A review of antibody Fv designs against an acyl carrier protein

The target is an acyl carrier protein from Mycoplasmatota, a member of the family that carries growing acyl chains during fatty acid synthesis.

Target sequence: MKKLIYDKLRSFTNKSFKDDDDIYSIGIDSLDFVELITDVEEKYKIEITDEELLKVKTVKDVVDLIESKLQK

Starting antibody Fv: VH: EVKLEESGGGLVQPGGSMKLSCVASGFTSSIYAINWVRQSPEKGLEWVAEILFYSSGYVTYYAESVKGRFTISSDKSKRSVYLQMNNLRAEDTGIYFCSLYENRLLYWGQGTLVTVSS VL: QAVVTQESALTTSPGETVTLTCRSSTGAVSTSNNTNWVQEKPDHLFTGLIGGTSNRFPGVPARFSGSLIGDKAALTITGAQTDDEAIYFCALLLFLGVVFGGGTKLTVL

Predicted starting complex, target first:
């Protein structure tokens, strides 16, 4: 899962990033971010709420949120 | 073709309230954002707020200068986005545009004038 | 907070090639693919020209092109026309909001 998320994020930016980087600082915009979220929701048939999205701060938070939804 | 139409602007006193509307059509993606952007002689173009739609709902973001005073909302059945503006100040005066961001393209409406004057 | 800087004014002639530039204080213009170019004509008529740094909006003439040159985004008008006289804004789309440049007034004599 982490590799898939990183590969998608790399499709939006040529800036290097890692787990503890702020999602705001890696060179993606808000539309890029929700494109990733929507692709994951559709592929894995999960729902990520706006309240959960607003808590995301780092690249690691994105990975952890998505993985937590898949543990059901 | 993308079409955007703003309405609801006018004259209001400092401390007053006003609600702007944006009707948006002609786009095909379920993933898009509507931004409010304002233009003034002193500050030029300034981003105000965003509502960002995705498959499970939407999220909203605000410029620091308007947090706590402005609220963006939507009614998808009417293809409408609203900007509720409370506790208005003279520096909120400007032409307010709704802007559609879809597929990396930022489309513009024709604007509605908001004048905050005592 | 990011600051986007553009030339305040440029002058060109019909048929000439002119390039407008846009730089961000954080470097984000050159490291991301999220720059839009917007034309303003009287009275406050805004028309998108370029998005995603280099993609033309539907219906925008081929003489308008977007690119990266070093640490700057660039709008190039190849064969400027008199009706290209306008103010051109660079818009950098960030995760949290949009940062606009001050605009470049292009005069075509």
């Amino acid at each position: 899962m982490k590799k898939l998320i990183y590969d998608k994020l790399r499709s939006f930016t040529n800036k290097s990033f890692k787990d503890d980087d702020d999602i705001y600082s890696i060179g993606i915009d808000s539309l890029d971010f929700v494109e990733l979220i929507t692709d994951v929701e559709e592929k894995y048939k999960i729902e990520i709420t706006d309240e959960e999205l607003l808590k995301v701060k780092t690249v690691k938070d994105v990975v952890d949120l998505i993985e937590s939804k898949l543990q059901k | 073709e993308v079409k955007l139409e703003e309405s609801g602007g006018g004259l209001v006193q400092p401390g007053g309230s006003m609600k702007l509307s944006c009707v948006a059509s002609g786009f095909t993606s379920s993933i898009y954002a509507i931004n409010w952007v304002r233009q003034s002689p002193e500050k030029g173009l300034e981003w105000v707020a965003e509502i960002l739609f995705y498959s499970s709902g939407y999220v909203t973001y605000y410029a620091e200068s308007v947090k706590g005073r402005f609220t963006i909302s939507s009614d998808k059945s009417k293809r409408s986005v609203y900007l509720q503006m409370n506790n208005l100040r003279a520096e909120d005066t400007g032409i307010y545009f709704c802007s559609l961001y879809e597929n990396r393209l930022l489309y513009w409406g024709q604007g509605t004038l908001v004048t905050v004057s005592s | 907070q990011a600051v986007v800087t553009q030339e305040s004014a440029l002058t060109t002639s019909p048929g000439e090639t002119v390039t407008l530039t846009c730089r961000s204080s954080t470097g984000a213009v050159s490291t991301s693919n999220n720059t839009n170019w917007v034309q303003e004509k009287p009275d406050h008529l805004f028309t998108g020209l370029i998005g995603g740094t280099s993609n033309r909006f539907p219906g925008v003439p081929a003489r308008f092109s977007g690119s990266l040159i070093g640490d700057k985004a660039a709008l190039t008008i190849t064969g400027a026309q008199t009706d290209d006289e306008a103010i051109y804004f660079c818009a950098l789309l960030l995760f949290l909001g949009v940062v606009f440049g001050g605009g470049t007034k292009l005069t075509v004599l």

The site centres on the target helix that includes S30 to E41, with the G27 to D29 loop before it and the stretch from E47 to L54 after it. Target F12 to N14, I23 and Y24 lie to one side. The surface mixes acidic and hydrophobic side chains.

All structures and outcomes are computed rather than measured, each effect coming from a comparison of predicted interfaces. Numbering is sequential along each chain. Every design is made from the best so far, the incumbent, and compared with it.

Design 1. Heavy-chain V59A shortens a CDR-H2 valine that rests against target D50 and L54. The change is predicted to disfavor binding strongly. The complex cannot be placed with confidence, so the new contacts are unknown, but alanine is probably too short to cover L54.

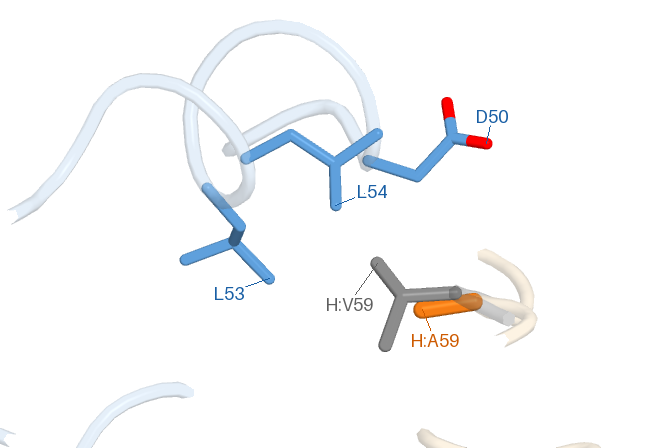
Heavy-chain V59A beside target D50, L53 and L54, with the old side chain gray, the new one orange and target residues blue. Each close-up shows one of several predicted models, with close polar atoms joined by dashes; the text follows the consensus of the predictions, so the two can differ.

Design 2. Light-chain S32R lengthens a CDR-L1 serine that touches target G27. The computed verdict is that it makes little difference. Arginine lies along target S11, F12 and T13 and hydrogen-bonds to the S11 backbone. These contacts may only offset the cost of ordering a flexible side chain.

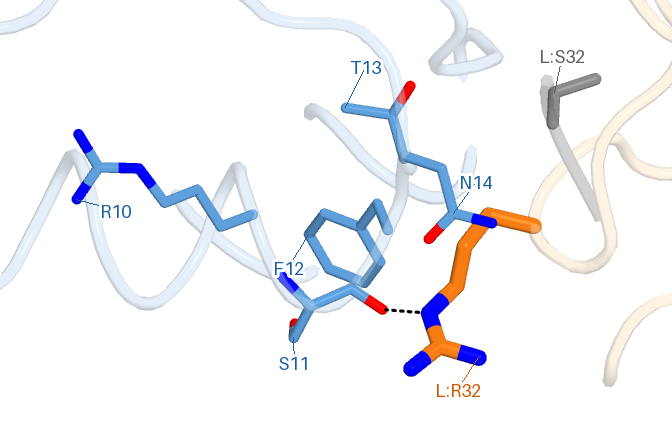
Light-chain S32R near target R10 to N14, with the old binder laid onto the new pose.

Design 3. Light-chain S32A removes the hydroxyl from the same serine beside target G27. Predicted affinity is essentially unchanged. Alanine still touches G27, and light-chain N34 gains a hydrogen bond to target D29. The hydroxyl appears dispensable.

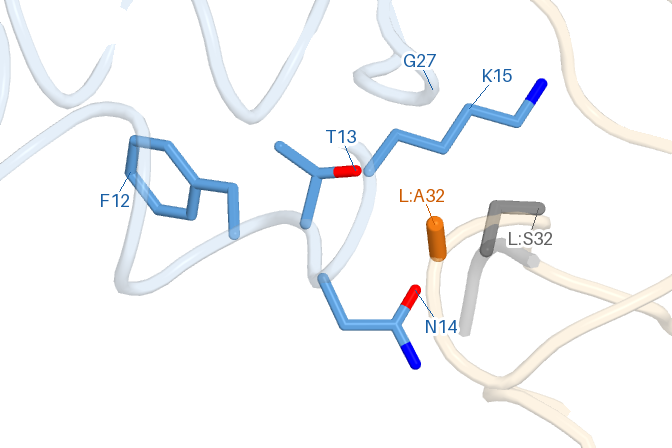
Light-chain S32A with target F12 to K15 and G27.

Design 4. Light-chain S32Q puts a longer, neutral amide at that G27 contact. It is modelled as binding-neutral. Glutamine keeps the contact, light-chain N34 trades packing on target D29 for a hydrogen bond, and light-chain F95 reaches target S30. Such tolerance suggests that position 32 is peripheral, and serine stays.

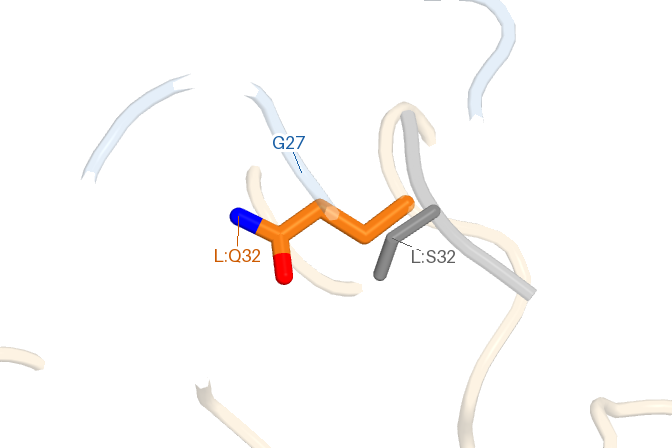
Light-chain S32Q beside target G27.

Design 5. Heavy-chain L52H replaces a CDR-H2 leucine that sits against target S30, L31 and V34. The variant is computed to be severely detrimental. No reliable arrangement of the complex emerges. A rigid, polar ring probably fits this largely aliphatic patch poorly.

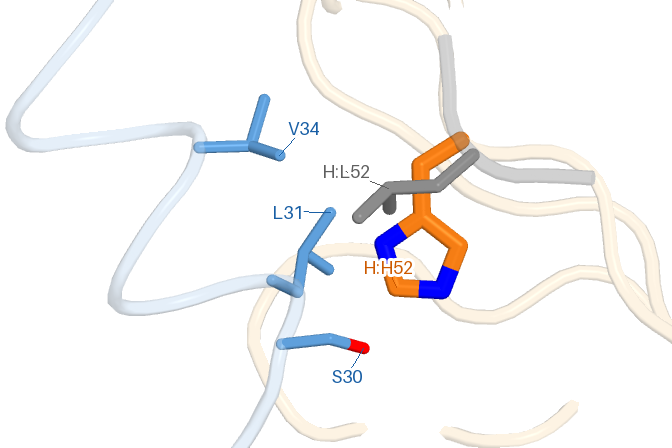
Heavy-chain L52H with target S30, L31 and V34.

Design 6. Heavy-chain R104K changes a CDR-H3 arginine that forms a salt bridge with target D32. The variant shows a predicted gain in affinity and becomes the incumbent. Lysine bridges both target D29 and D32, while light-chain S32 switches from packing on target G27 to hydrogen-bonding with its backbone. The compact ammonium group seems better placed to serve both carboxylates.

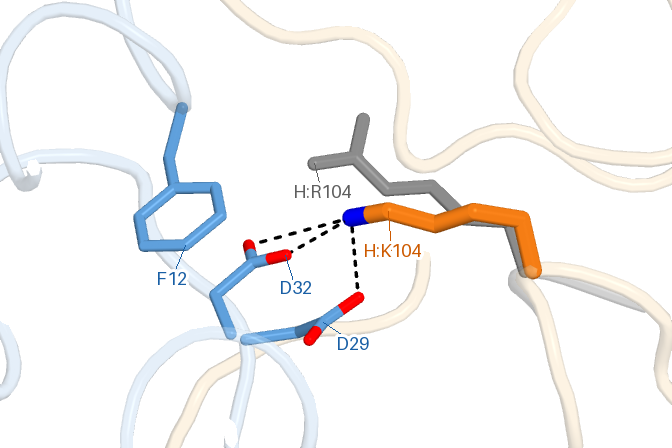
Heavy-chain R104K with target F12, D29 and D32.

Design 7. Heavy-chain Y101N/light-chain F95A removes two aromatic rings. The CDR-H3 tyrosine hydrogen-bonds to target D29 and packs against D29 and L31, and the CDR-L3 phenylalanine nestles among target I23, Y24, I28 and F33. The pair is predicted to disfavor binding. Asparagine keeps only L31, and alanine keeps only Y24 and a backbone hydrogen bond with I28. Light-chain S32 also loses its bond to target G27. Either substitution could explain the loss.

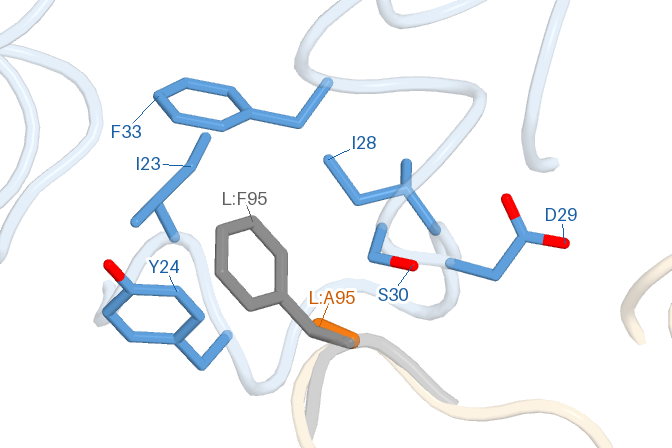
Light-chain F95A with target I23, Y24, I28, D29, S30 and F33.

Design 8. Heavy-chain F53S/light-chain T31H changes a CDR-H2 residue that only grazes target V34 and a CDR-L1 residue whose backbone bonds to that of target N14. The computed effect is negligible, and neither change is kept. Serine remains marginal, while histidine retains the N14 bond and adds contacts with target T13 and K15. Heavy-chain S55 now touches target T38, and light-chain S30 bonds to N14. These additions may be worth little, or the two changes may cancel.

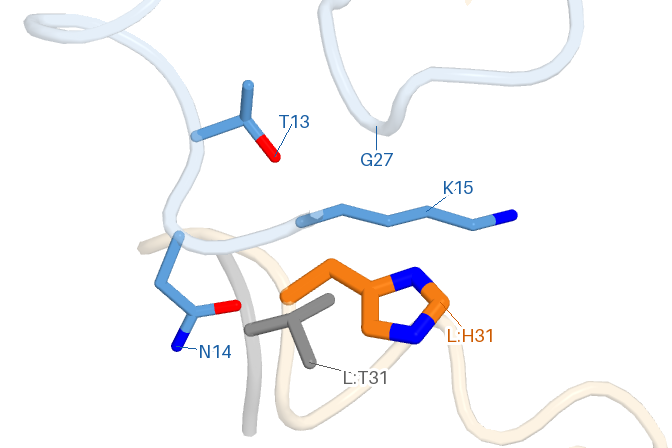
Light-chain T31H with target T13, N14, K15 and G27.

Design 9. Heavy-chain K104T replaces the lysine bridging target D29 and D32. The variant shows a predicted loss of affinity. Threonine makes no lasting contact, and new light-chain contacts, T31 with target T13 and S32 with target G27, do not compensate. This position apparently needs reach and positive charge.

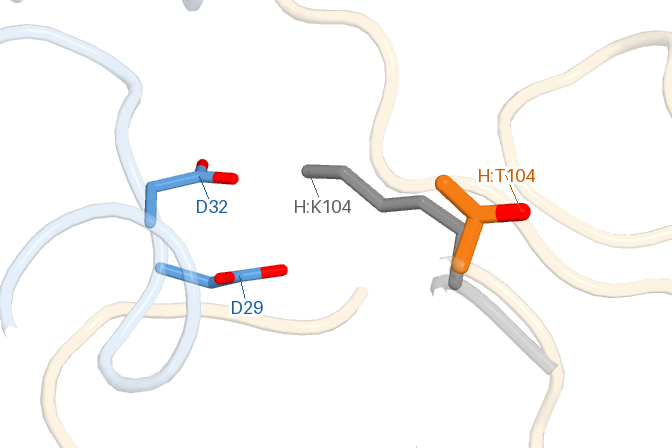
Heavy-chain K104T with target D29 and D32.

Design 10. Heavy-chain L52I/light-chain F95H changes the leucine on target S30, L31 and V34 and the phenylalanine among target I23, Y24, I28 and F33. Together they are modelled as disfavoring binding. Isoleucine loses L31, while histidine touches only Y24 and loses the backbone bond with I28. Earlier branching at 52 and polarity at 95 are both plausible causes and cannot be separated here.

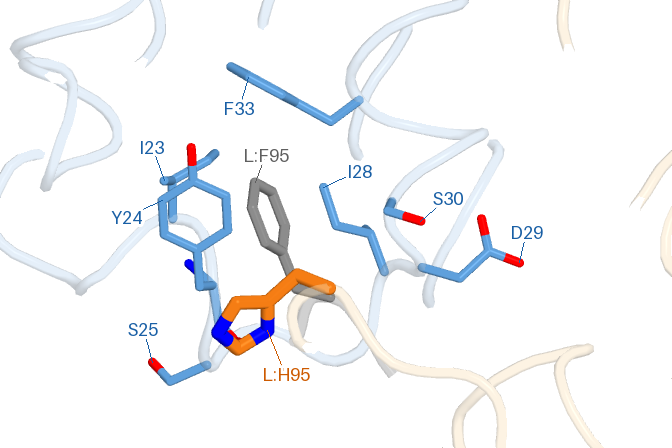
Light-chain F95H with target I23 to S25, I28 to S30 and F33.

Design 11. Light-chain F95L changes that phenylalanine alone, at its contact with target I23, Y24, I28 and F33. The computed verdict is neutral, so phenylalanine stays. Leucine packs against target I23, Y24, D29 and F33, keeps the I28 backbone bond and adds a backbone hydrogen bond to S30, although heavy-chain L52 loses target L31. Hydrophobic bulk seems to matter here more than aromaticity.

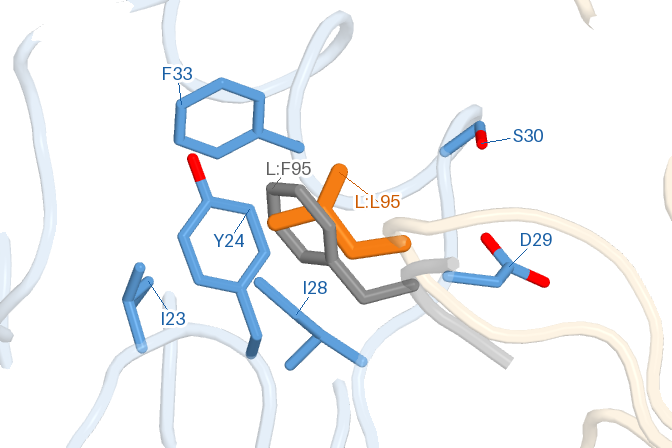
Light-chain F95L with target I23, Y24, I28, D29, S30 and F33.

Design 12. Heavy-chain S55G removes a CDR-H2 side chain that hydrogen-bonds to target E41. Predicted affinity falls. Glycine has no stable contact, heavy-chain S56 also releases E41, and heavy-chain Y54 loses its bond to the target D50 backbone. The serine probably steadies the loop as well as donating a hydrogen bond.

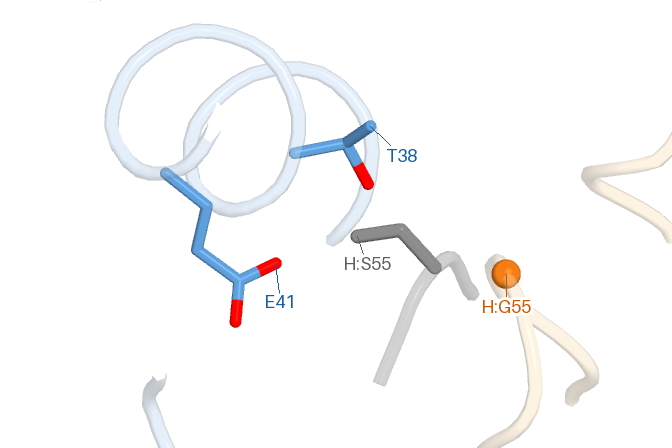
Heavy-chain S55G with target T38 and E41.

Design 13. Heavy-chain S56M replaces the neighbouring serine, which also hydrogen-bonds to target E41. The change is predicted to disfavor binding. Methionine finds no steady partner, and heavy-chain Y54 loses both its packing on target I37 and its bond to the I48 backbone. The larger residue likely unseats that tyrosine.

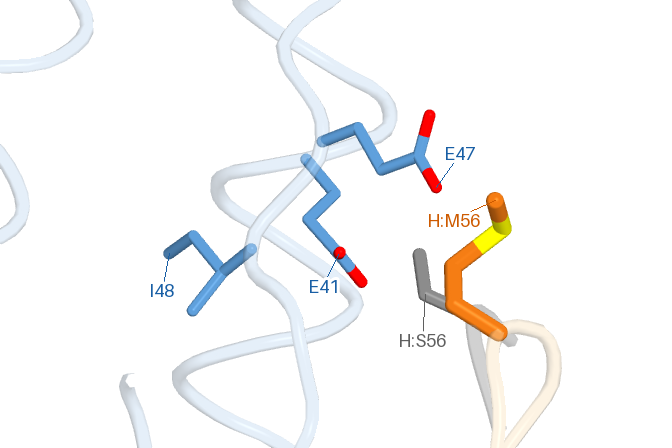
Heavy-chain S56M with target E41, E47 and I48.

Design 14. Heavy-chain S56W puts an indole in place of the same hydroxyl at target E41. The variant is computed to be strongly detrimental. Tryptophan still hydrogen-bonds to E41 and packs against target E41 and E47, but heavy-chain Y54 again loses target I37. The contacts do not explain the size of the drop, though both variants at 56 suggest that bulk is poorly tolerated.

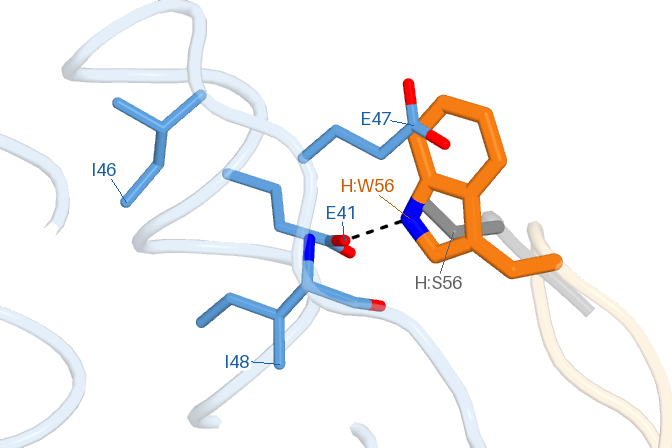
Heavy-chain S56W with target E41 and I46 to I48.

Design 15. Heavy-chain L52Y enlarges the leucine against target S30, L31 and V34. The variant shows a large predicted loss of affinity. As with histidine, the complex has no dependable placement, which suggests that a flat ring does not fit the space leucine fills.

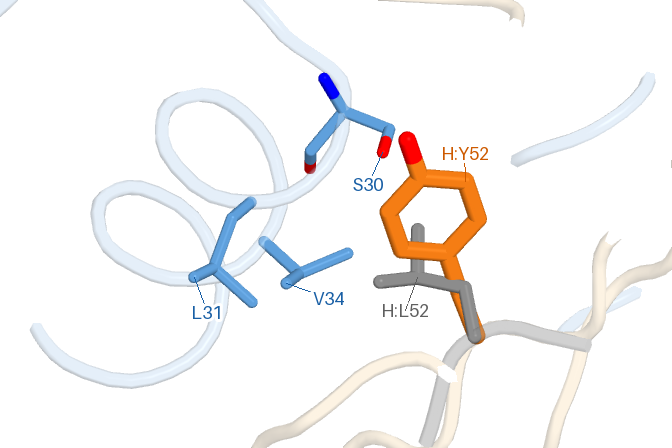
Heavy-chain L52Y with target S30, L31 and V34, the variant laid onto the earlier design's pose.

Design 16. Heavy-chain Y58T shrinks a CDR-H2 tyrosine that scarcely reaches target D50. The change is predicted to favor binding and passes into the incumbent. Threonine is just as marginal, but heavy-chain framework residue Y61 now packs against target L54, and light-chain S32 regains its packing on target G27. The benefit is probably indirect, perhaps from the loop settling differently.

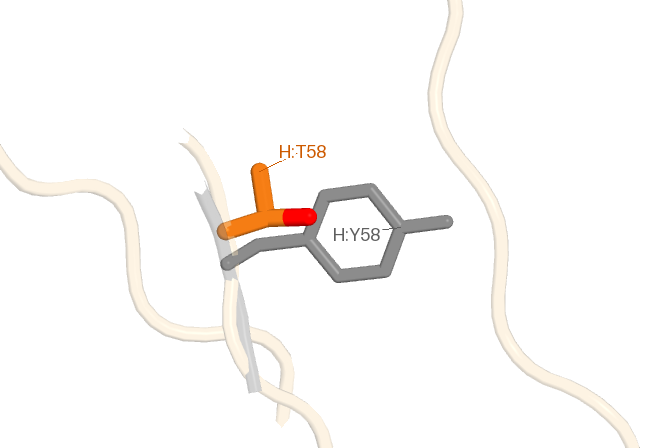
Heavy-chain Y58T, with no target residue close enough to be drawn.

Design 17. Light-chain S30T/L93P changes a CDR-L1 serine that brushes target N14 and a CDR-L3 leucine that brushes target D29. The computed verdict is beneficial, and both changes are kept. Threonine hydrogen-bonds to N14, while proline remains barely in contact. Light-chain T31 loses its backbone bond with N14, and light-chain S32 and N34 lose contacts with target G27. The new bond or a stiffer CDR-L3 could account for the gain, but neither change is isolated.

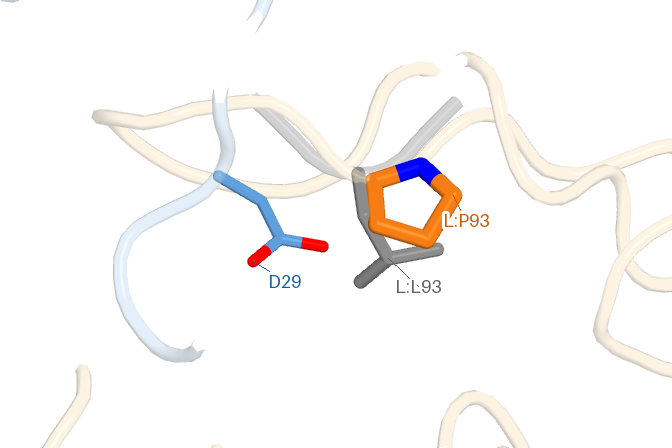
Light-chain L93P beside target D29.

The best design overall carries heavy-chain Y58T/R104K and light-chain S30T/L93P. It is predicted to bind far better than the starting Fv, with a confidently modelled interface.

Final sequence: VH: EVKLEESGGGLVQPGGSMKLSCVASGFTSSIYAINWVRQSPEKGLEWVAEILFYSSGTVTYYAESVKGRFTISSDKSKRSVYLQMNNLRAEDTGIYFCSLYENKLLYWGQGTLVTVSS VL: QAVVTQESALTTSPGETVTLTCRSSTGAVTTSNNTNWVQEKPDHLFTGLIGGTSNRFPGVPARFSGSLIGDKAALTITGAQTDDEAIYFCALPLFLGVVFGGGTKLTVL

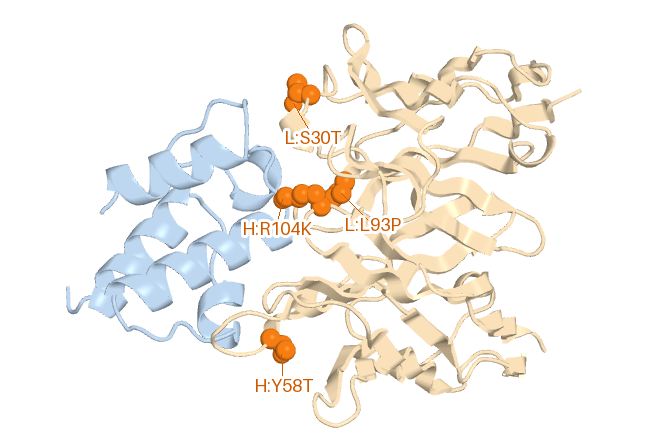
The final complex, with the target pale blue, the binder pale orange and side chains that differ from the start as orange spheres.

For this target, the predictions favor a closely fitted CDR-H2. That means leucine at heavy-chain 52 against target L31 and V34, valine at 59 against target L54, and small hydroxyl side chains at 55 and 56 for target E41. These serines appear to support heavy-chain Y54, which spans target V34, I37, E41 and L53 but is not itself varied. Threonine is favored over tyrosine at heavy-chain 58.

At target D29 and D32, the predictions favor lysine at heavy-chain 104, with Y101 alongside, although the tyrosine's own contribution is not isolated. Target I23, Y24 and F33 suit a sizeable hydrophobe at light-chain 95, either phenylalanine or leucine. Light-chain T30 and P93 are favored as a pair, and light-chain 32 is permissive.

The predictions argue against rings at heavy-chain 52, bulk at 56, trimming 55 or 59, and removing the charge at 104. Small or polar residues at light-chain 95 are also suspect, though seen only alongside other changes. Extra contacts at the rim do not by themselves improve predicted binding.